Designing a minibinder against a Bacteroides lipocalin-like domain-containing protein

Target sequence: MKTMMKLFSFSLFTLLTLFTVTGCSDDDSDLTALIGESVWKGKLTSVFDGVSYENDVRIEFYQDGTGIFCEVKTEERYDEFTYQLSDNGIQFTTVREGAPLKGYWWLLECSDNQLSLRTHIGDEANYHLLEIERLR

Starting binder sequence: SAEELLRLFLEFPPDARRAIALMVKRRARRQGATSPEEILPVIRSALETMREPDLEGRARAQGQ

Structure prediction before any mutation:
């Protein structure tokens, strides 16, 4: 019996099974079409040295690569940002030094009505997590 | 090899594994990849994307 051939087939089967049970059955392939001109609301979780803070947020994306980010609990703080889409995430640029919506955010969930994005993948002590649902 | 790719995938933390799985699913669907010969390179590419030493630097450089 050639164990190497069996192991290869088992490993391949395991890989294919793992990726078919991700739960996002209808993730659209075009992030540009999903994001283009859209409005979302949800929750921002920010973790600093293991301490978690949550805020309700609203995000507007415009077709020209600009947008508006609003934090509700902090007197509706309002940040203008620019963004660049990639296959696996979104790069945000915001001028305000303390703004959370900056840098590269990795997609964790992406469907017609749900987006989840996270910074600092693998770091459980310092990160931001955005979990939003489409309004428009 | 499939064994090597599986081992590399399982070494990632759970949030990274979630990001990798979504990346593979979206890329494979976009390419119409259905056979193992087509899917394995997609898995390899996704793992390499997640293993970039300077994730913020690569994002700034517009890495695909």
């Amino acid at each position: 019996m050639k164990t190497m051939m069996k192991l290869f087939s088992f490993s391949l089967f395991t890989l294919l099974t793992l990726f078919t049970v991700t739960g996002c059955s209808d993730d659209d392939s075009d992030l540009t079409a999903l994001i283009g001109e859209s409005v979302w609301k949800g929750k921002l979780t920010s973790v600093f040295d293991g301490v978690s803070y949550e805020n309700d947020v609203r995000i507007e994306f415009y077709q020209d690569g600009t947008g508006i980010f609003c934090e509700v609990k902090t007197e509706e703080r309002y940040d203008e940002f620019t963004y660049q889409l990639s296959d696996n995430g979104i790069q945000f640029t915001t001028v305000r030094e303390g703004a959370p919506l900056k840098g590269y955010w990795w997609l964790l969930e992406c469907s017609d009505n749900q987006l989840s994005l996270r910074t600092h993948i693998g770091d459980e002590a310092n990160y931001h997590l955005l979990e939003i649902e489409r309004l428009r | 090899s499939a064994e090597e790719l599986l081992r590399l995938f399982l070494e990632f933390p759970p949030d990274a594994r979630r990001a990798i799985a979504l990346m593979v699913k979206r890329r494979a669907r976009r390419q119409g990849a259905t056979s193992p010969e087509e899917i394995l390179p997609v898995i390899r590419s996704a793992l390499e994307t997640m293993r970039e030493p300077d994730l913020e630097g690569r994002a700034r450089a517009q890495g695909q």

All structures and changes in binding described here were predicted by computation, and none was measured.

Trial 1. The model suggested that E3D, L40D and M50E left affinity far lower than that of the starting design, the first template. No reliable bound arrangement emerged. In the template's third helix, L40 had rested against target L12, and M50 against target W106 and I121, while E3 in the first helix only grazed target S11. Placing carboxylates against hydrophobic side chains was probably costly, since they give up water without gaining a polar partner.

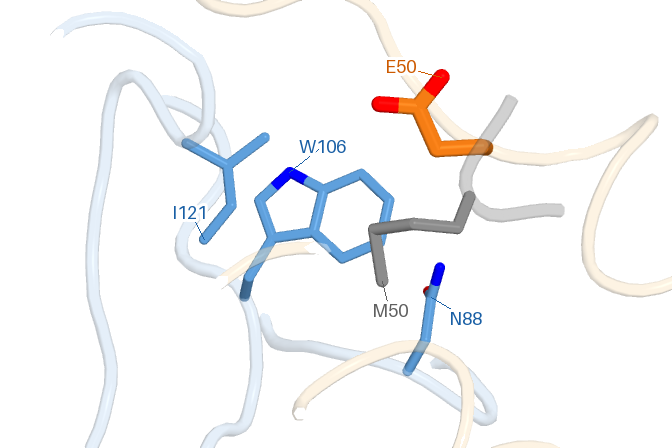
M50E beside target N88, W106 and I121, with the old side chain in gray, the new one in orange and target residues in blue. Only one of the repeated predictions is pictured each time, with dashes for its possible hydrogen bonds; the text goes by what most predictions agree on, which may be fewer bonds.

Trial 2. The binder was altered by R29L, L55F and Q62S, and its predicted grip stayed about as it was. Leucine lost the hydrogen bond from R29, in the second helix, to the backbone of target S25. In the third helix, F55 did not keep L55's contact with target W106, and neither residue at position 62 engaged the target. The lost contacts seemed dispensable, although a new one between binder P36 and target L16 may have compensated. The template was kept.

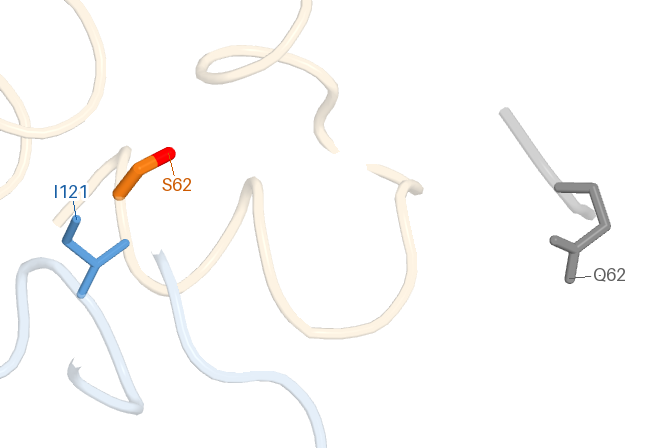
Q62S near target I121, with the old binder laid onto the new pose.

Trial 3. R18K, L22I and I43M weakened predicted binding and were dropped. In the second helix, R18 had formed a salt bridge with target E109 and a hydrogen bond to the backbone of target L108. Lysine merely lay against L108, suggesting that a positive charge could not replace arginine's reach and branched hydrogen-bonding group. Binder I22 still covered target L107, L108 and E109 but lost D27, and M43 in the third helix kept target L15 but lost F19. Any of these losses could have contributed.

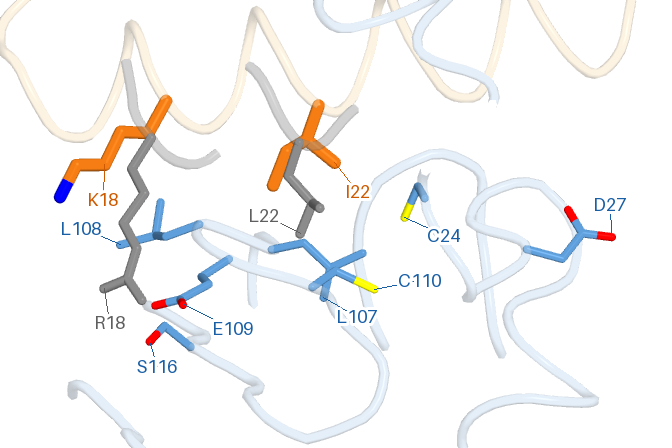
L22I and R18K with target D27, L107, L108 and E109.

Trial 4. Once A2Q and A16V were introduced, the design became a weaker binder in the prediction, so the template stood. At the start of the first helix, A2 had touched target S11 and L12, whereas glutamine touched only L12. In the second helix, valine turned A16's faint contact with target I121 into a fuller one. The contacts did not clearly explain the decline, and added hydrophobic contact had evidently been no guarantee of improvement.

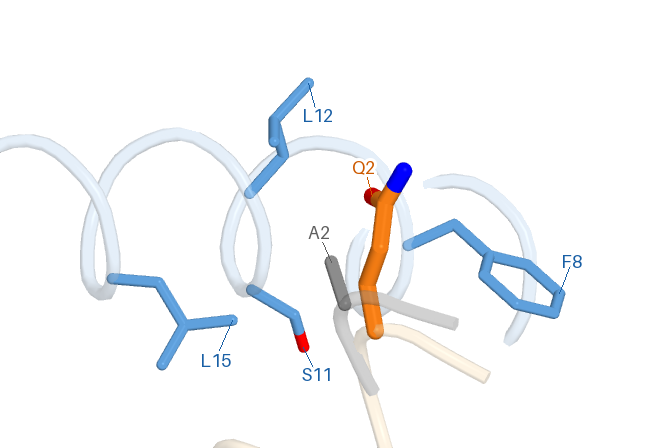
A2Q with target F8, S11, L12 and L15.

Trial 5. Next came K25E, R27V and L40K, which hurt predicted binding badly and were discarded. Binder R27, in the second helix, had formed a salt bridge with target D87, which valine could touch but not pair with. K40 scarcely reached target L12, where leucine had fitted against it. Binder position 25 traded light contacts with target S25 and D27 for one with F19. Losing both a charge pair and a hydrophobic contact plausibly did the damage, as might bringing a glutamate near an acidic target loop.

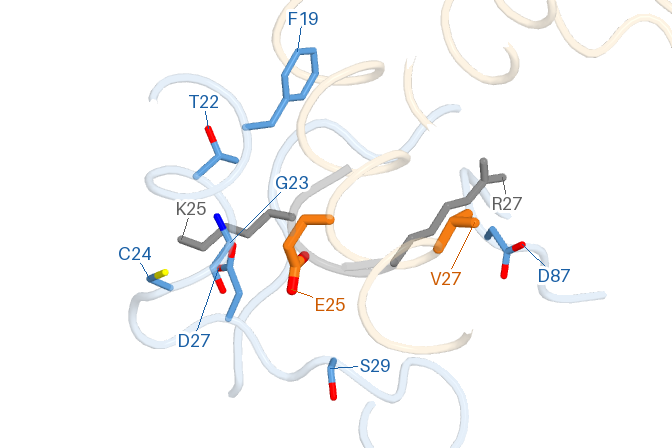
K25E and R27V with target F19, D27, S29 and D87.

Trial 6. Against the target, the I20E and A21G variant was predicted to perform worse than the template, which was retained. Both original residues lay against target F19 from the second helix, and both replacements only brushed it. An aromatic ring is well served by nonpolar neighbors, so a charged glutamate and a glycine with no side chain probably left it poorly covered. Glycine may also have made the helix less stable.

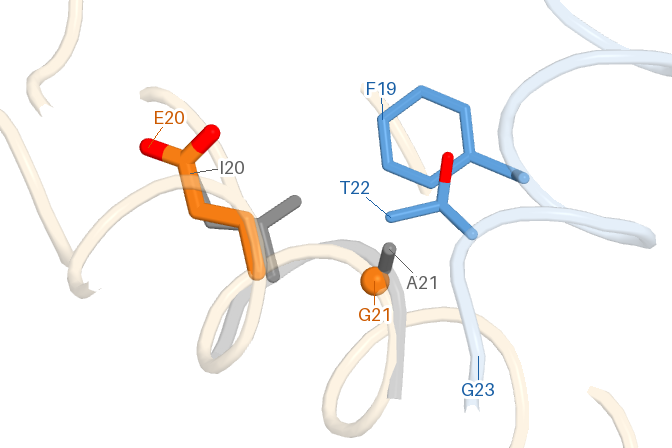
A21G and I20E with target F19, T22 and G23.

Trial 7. The model suggested that M23S, R30Y and L40V lowered affinity, and they were not kept. In the second helix, serine retained little of M23's contact with target N88, and tyrosine gave up R30's salt bridge with target D87. Valine at binder position 40 was hydrophobic but hardly reached target L12. With the aspartate and lysine results, this hinted that the position needed both leucine's length and its nonpolar character, though it was never mutated alone.

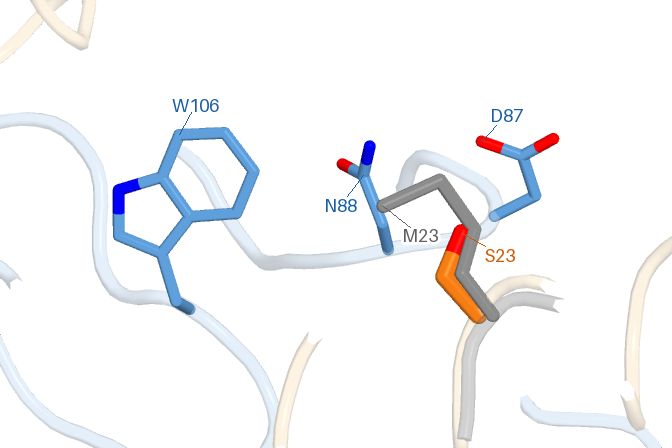
M23S with target D87, N88 and W106.

Trial 8. The binder was altered by P13N, M50L and G57A, and its predicted grip tightened. In the loop between the first two helices, P13 had simply rested against target G122. Asparagine, whose amide can donate hydrogen bonds as proline cannot, bonded to target E124 and the backbone of I121. Binder L50 preserved the hydrophobic contacts with target W106 and I121, and A57 in the third helix reached target Y104, where glycine had had no partner. These gains apparently outweighed the hydrogen bonds that binder D15 and R18 lost to the target backbone. This variant became the template.

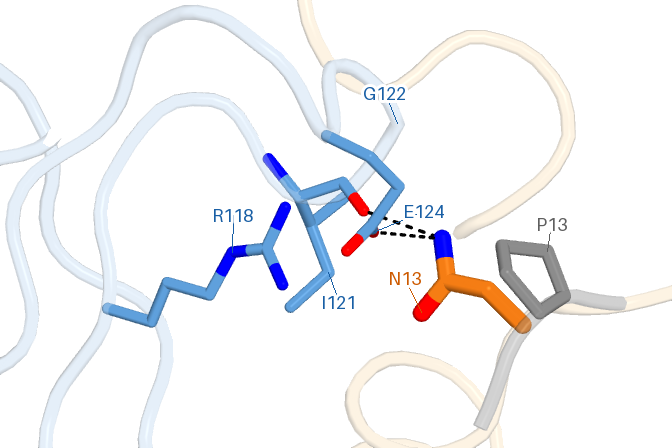
P13N with target R118, I121, G122 and E124.

Trial 9. A2E and D54Y strengthened predicted binding, and both were carried forward. In the third helix, D54 had only skimmed target H120, whereas tyrosine lay against target I121 and G122, a loop surface that plausibly suited a broad ring. E2 met target F8 instead of S11 and L12. The binder also shifted on the target, with its L6 moving to F8 and its F9 gaining L15. The benefit could therefore have come from either mutation or from the new seating.

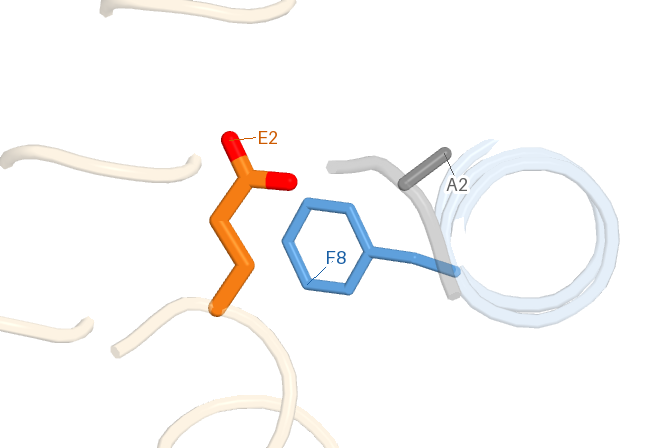
A2E beside target F8, with the old binder laid onto the new pose.

Trial 10. Once R18Q, K25I and Y54R were introduced, the design became a far weaker binder in the model, and the template stayed. Q18 hydrogen-bonded to the backbone of target L108 but, being neutral, lost the salt bridge with E109. I25 touched target F19 in place of lysine's hydrogen bond to the backbone of target C24. R54 lost tyrosine's hold on target I121 and G122. The pose shifted, and binder A57 and A61 also left the target's H120 loop, suggesting that the third helix had lost an anchor.

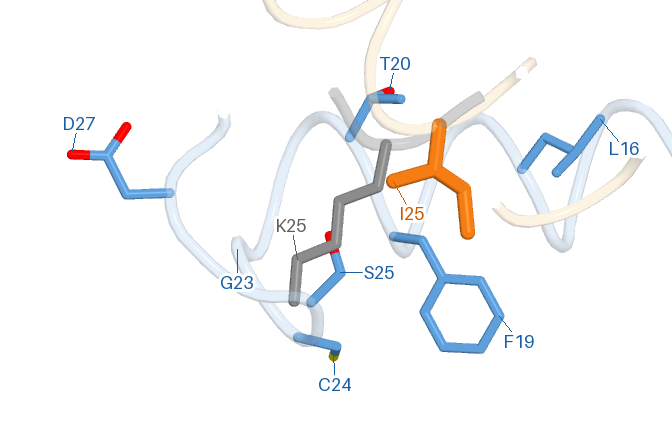
K25I with target F19, C24, S25 and D27.

Trial 11. Then came P41A and E52G, which made no real difference to predicted binding and were not adopted. Both positions lay in the third helix, and neither held the target before or after mutation. Contacts elsewhere rearranged, mainly along the first helix, where binder L6 exchanged target F8 for F10. That helix seemed able to settle in more than one way at little cost.

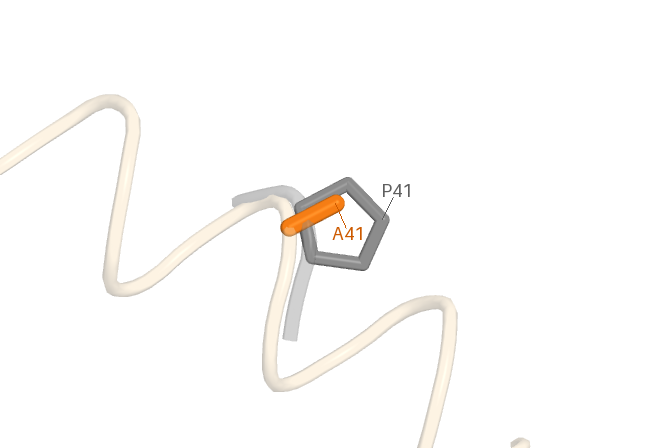
P41A, with no target residue close enough to be drawn.

Trial 12. Against the target, the N13E, R18H and A21F variant was predicted to perform far worse than the template and was set aside. E13 lost asparagine's hydrogen bonds and put a negative charge beside target E124, where repulsion was likely. H18 lost the salt bridge with target E109 and most of the contact with L108. Every substitute for binder R18 had now broken that bridge in a poorer design, though always alongside other mutations. F21 reached target L18 as well as F19, without rescuing the combination.

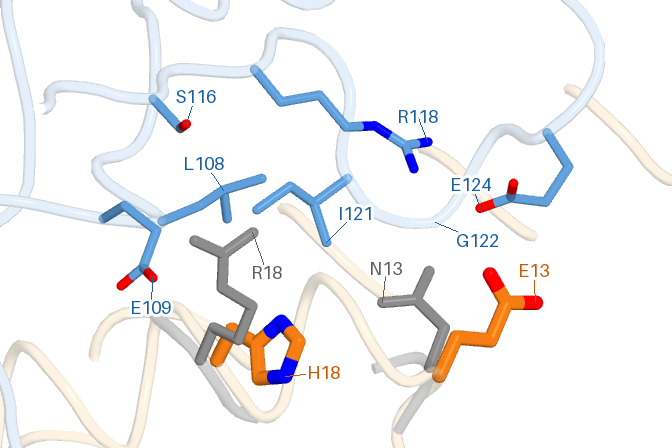
N13E and R18H with target L108, E109, I121 and E124.

Trial 13. The model suggested that E3H and L6V left affinity about where it was, so the template was unchanged. In the first helix, histidine kept only a trace of E3's contact with target M4, and the shorter valine held target F8 but lost L7. Binder E2 also came away from F8, and A21 from target F19. Tolerance of these losses again suggested that the exact contacts at the binder's N-terminal end mattered little.

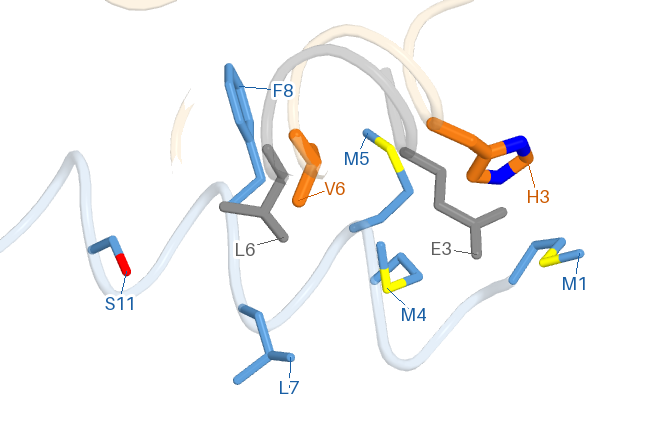
L6V and E3H with target M4, L7 and F8.

Trial 14. The binder was altered by R58K and G63Q, and its modelled grip remained much the same. Late in the third helix, lysine grazed target G122 and D123 just as arginine had, and position 63 stayed clear of the target. Unlike R18, this arginine had no salt bridge to lose, which may explain why lysine sufficed. Binder R60 gained a hydrogen bond to the backbone of target N126 without evident benefit, and the template was kept.

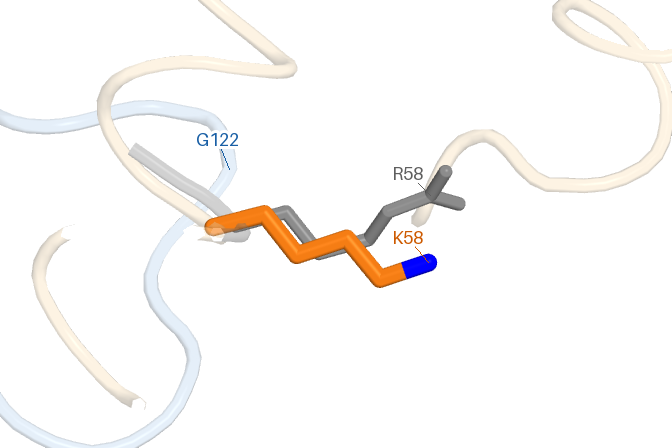
R58K near target G122.

Trial 15. R29Q and R60G left predicted binding essentially unchanged and were not carried forward. Q29 lost arginine's hydrogen bond to the backbone of target D27. Glycine removed R60's contacts at the end of the third helix, including a hydrogen bond to target H120 and a salt bridge with D123. Such polar contacts can be worth little when water competes for them, which may have been the case here.

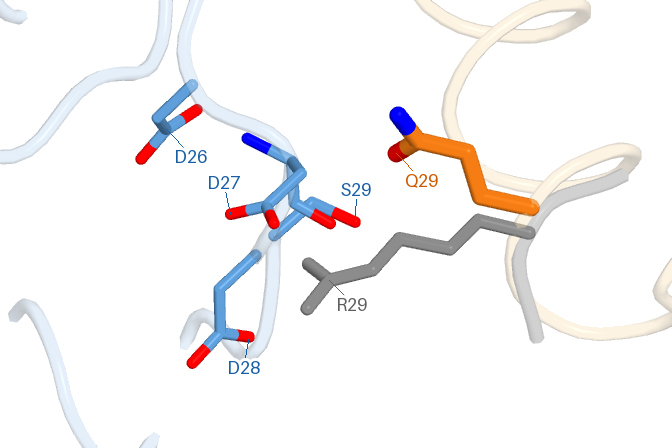
R29Q with target D26, D27, D28 and S29.

Trial 16. Once A16G and E52G were introduced, the design became a tighter binder in the prediction and took over as the template. G16 had less contact with target I121 than alanine, position 52 still had no partner, and binder K25 gained target V21. E52G had shown no benefit alongside P41A, which pointed tentatively to A16G. Since valine at position 16 had appeared in a weaker design, less bulk may have let the target's I121 loop sit more comfortably, but the contacts did not establish this.

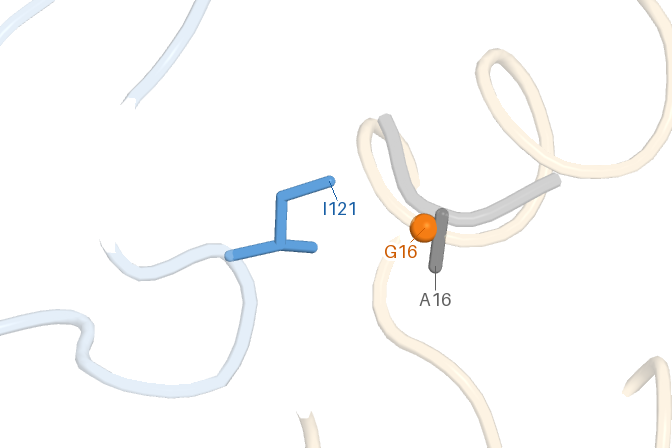
A16G beside target I121.

Trial 17. A21Q, V24K and R29K came next, and they hurt predicted binding severely. The model found no trustworthy placement for the binder, so the template stood. Its A21 and V24 had both lain against target F19, and R29 had by now formed a salt bridge with target D28. Because position 29 had tolerated leucine and glutamine, the likelier cause was crowding the F19 ring with longer polar or charged side chains.

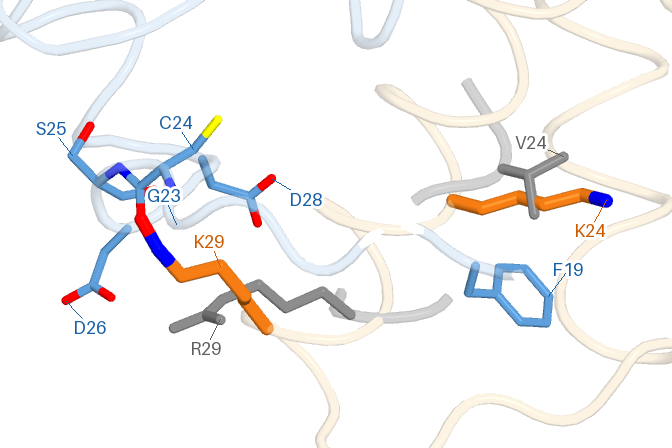
R29K and V24K with target F19, S25, D26 and D28.

Trial 18. Against the target, the R29H and A57L variant was predicted to perform worse than the template and was dropped. H29 still touched target D28 but lost the salt bridge. L57 met target H120 and G122 as alanine had, while binder A61 lost target D123 and K25 lost target V21. Leucine's bulk may have pushed the third helix off the loop. Position 29 had been forgiving before its bridge to D28 formed, so its share was uncertain.

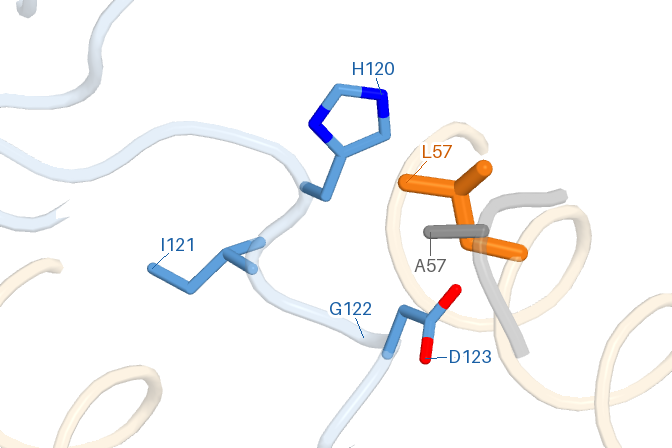
A57L with target H120, I121, G122 and D123.

The best design was the template from trial 16, carrying A2E, P13N, A16G, M50L, E52G, D54Y and G57A. It was predicted to bind far better than the starting design, with a confidently modelled interface.

Final binder sequence: SEEELLRLFLEFNPDGRRAIALMVKRRARRQGATSPEEILPVIRSALETLRGPYLEARARAQGQ

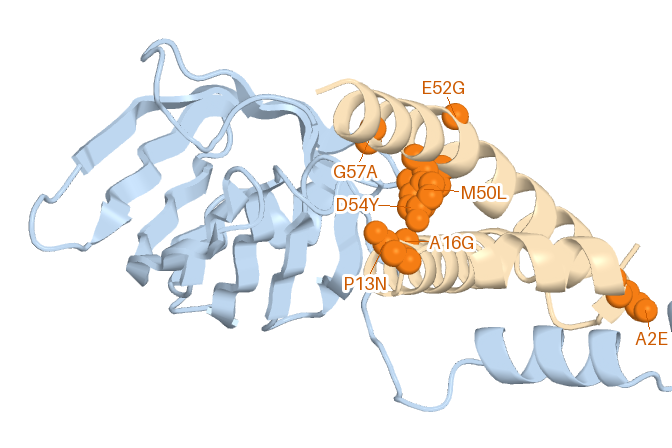
The whole final complex, with the target in pale blue, the binder in pale orange and side chains that differ from the start as orange spheres.

The predictions favored nonpolar cover for two hydrophobic areas of the target, though every trial combined mutations and individual preferences remained inferences. On the target's helix, F19 was surrounded by binder F9, I20, A21, V24 and I43, and L12 was met by L40. Target W106 and I121 were served by leucine at binder position 50, with tyrosine at 54 against I121 and G122.

Around these areas, the predictions favored arginine at binder position 18 for target E109, with leucine at 22 on the same strand, and arginines at 27 and 30 for target D87. They also favored lysine at 25, a neutral hydrogen-bond donor such as asparagine at 13 for target E124 and the I121 backbone, and small residues at 16 and 57 beside that loop. Binder positions 3, 6, 41, 58, 60, 62 and 63 tolerated the changes tried. The changes to avoid, by these predictions, were polar or charged side chains against target F19, L12 or W106, an acid next to target E124, added bulk at binder positions 16 and 57, and loss of the salt bridges to target E109 and D87.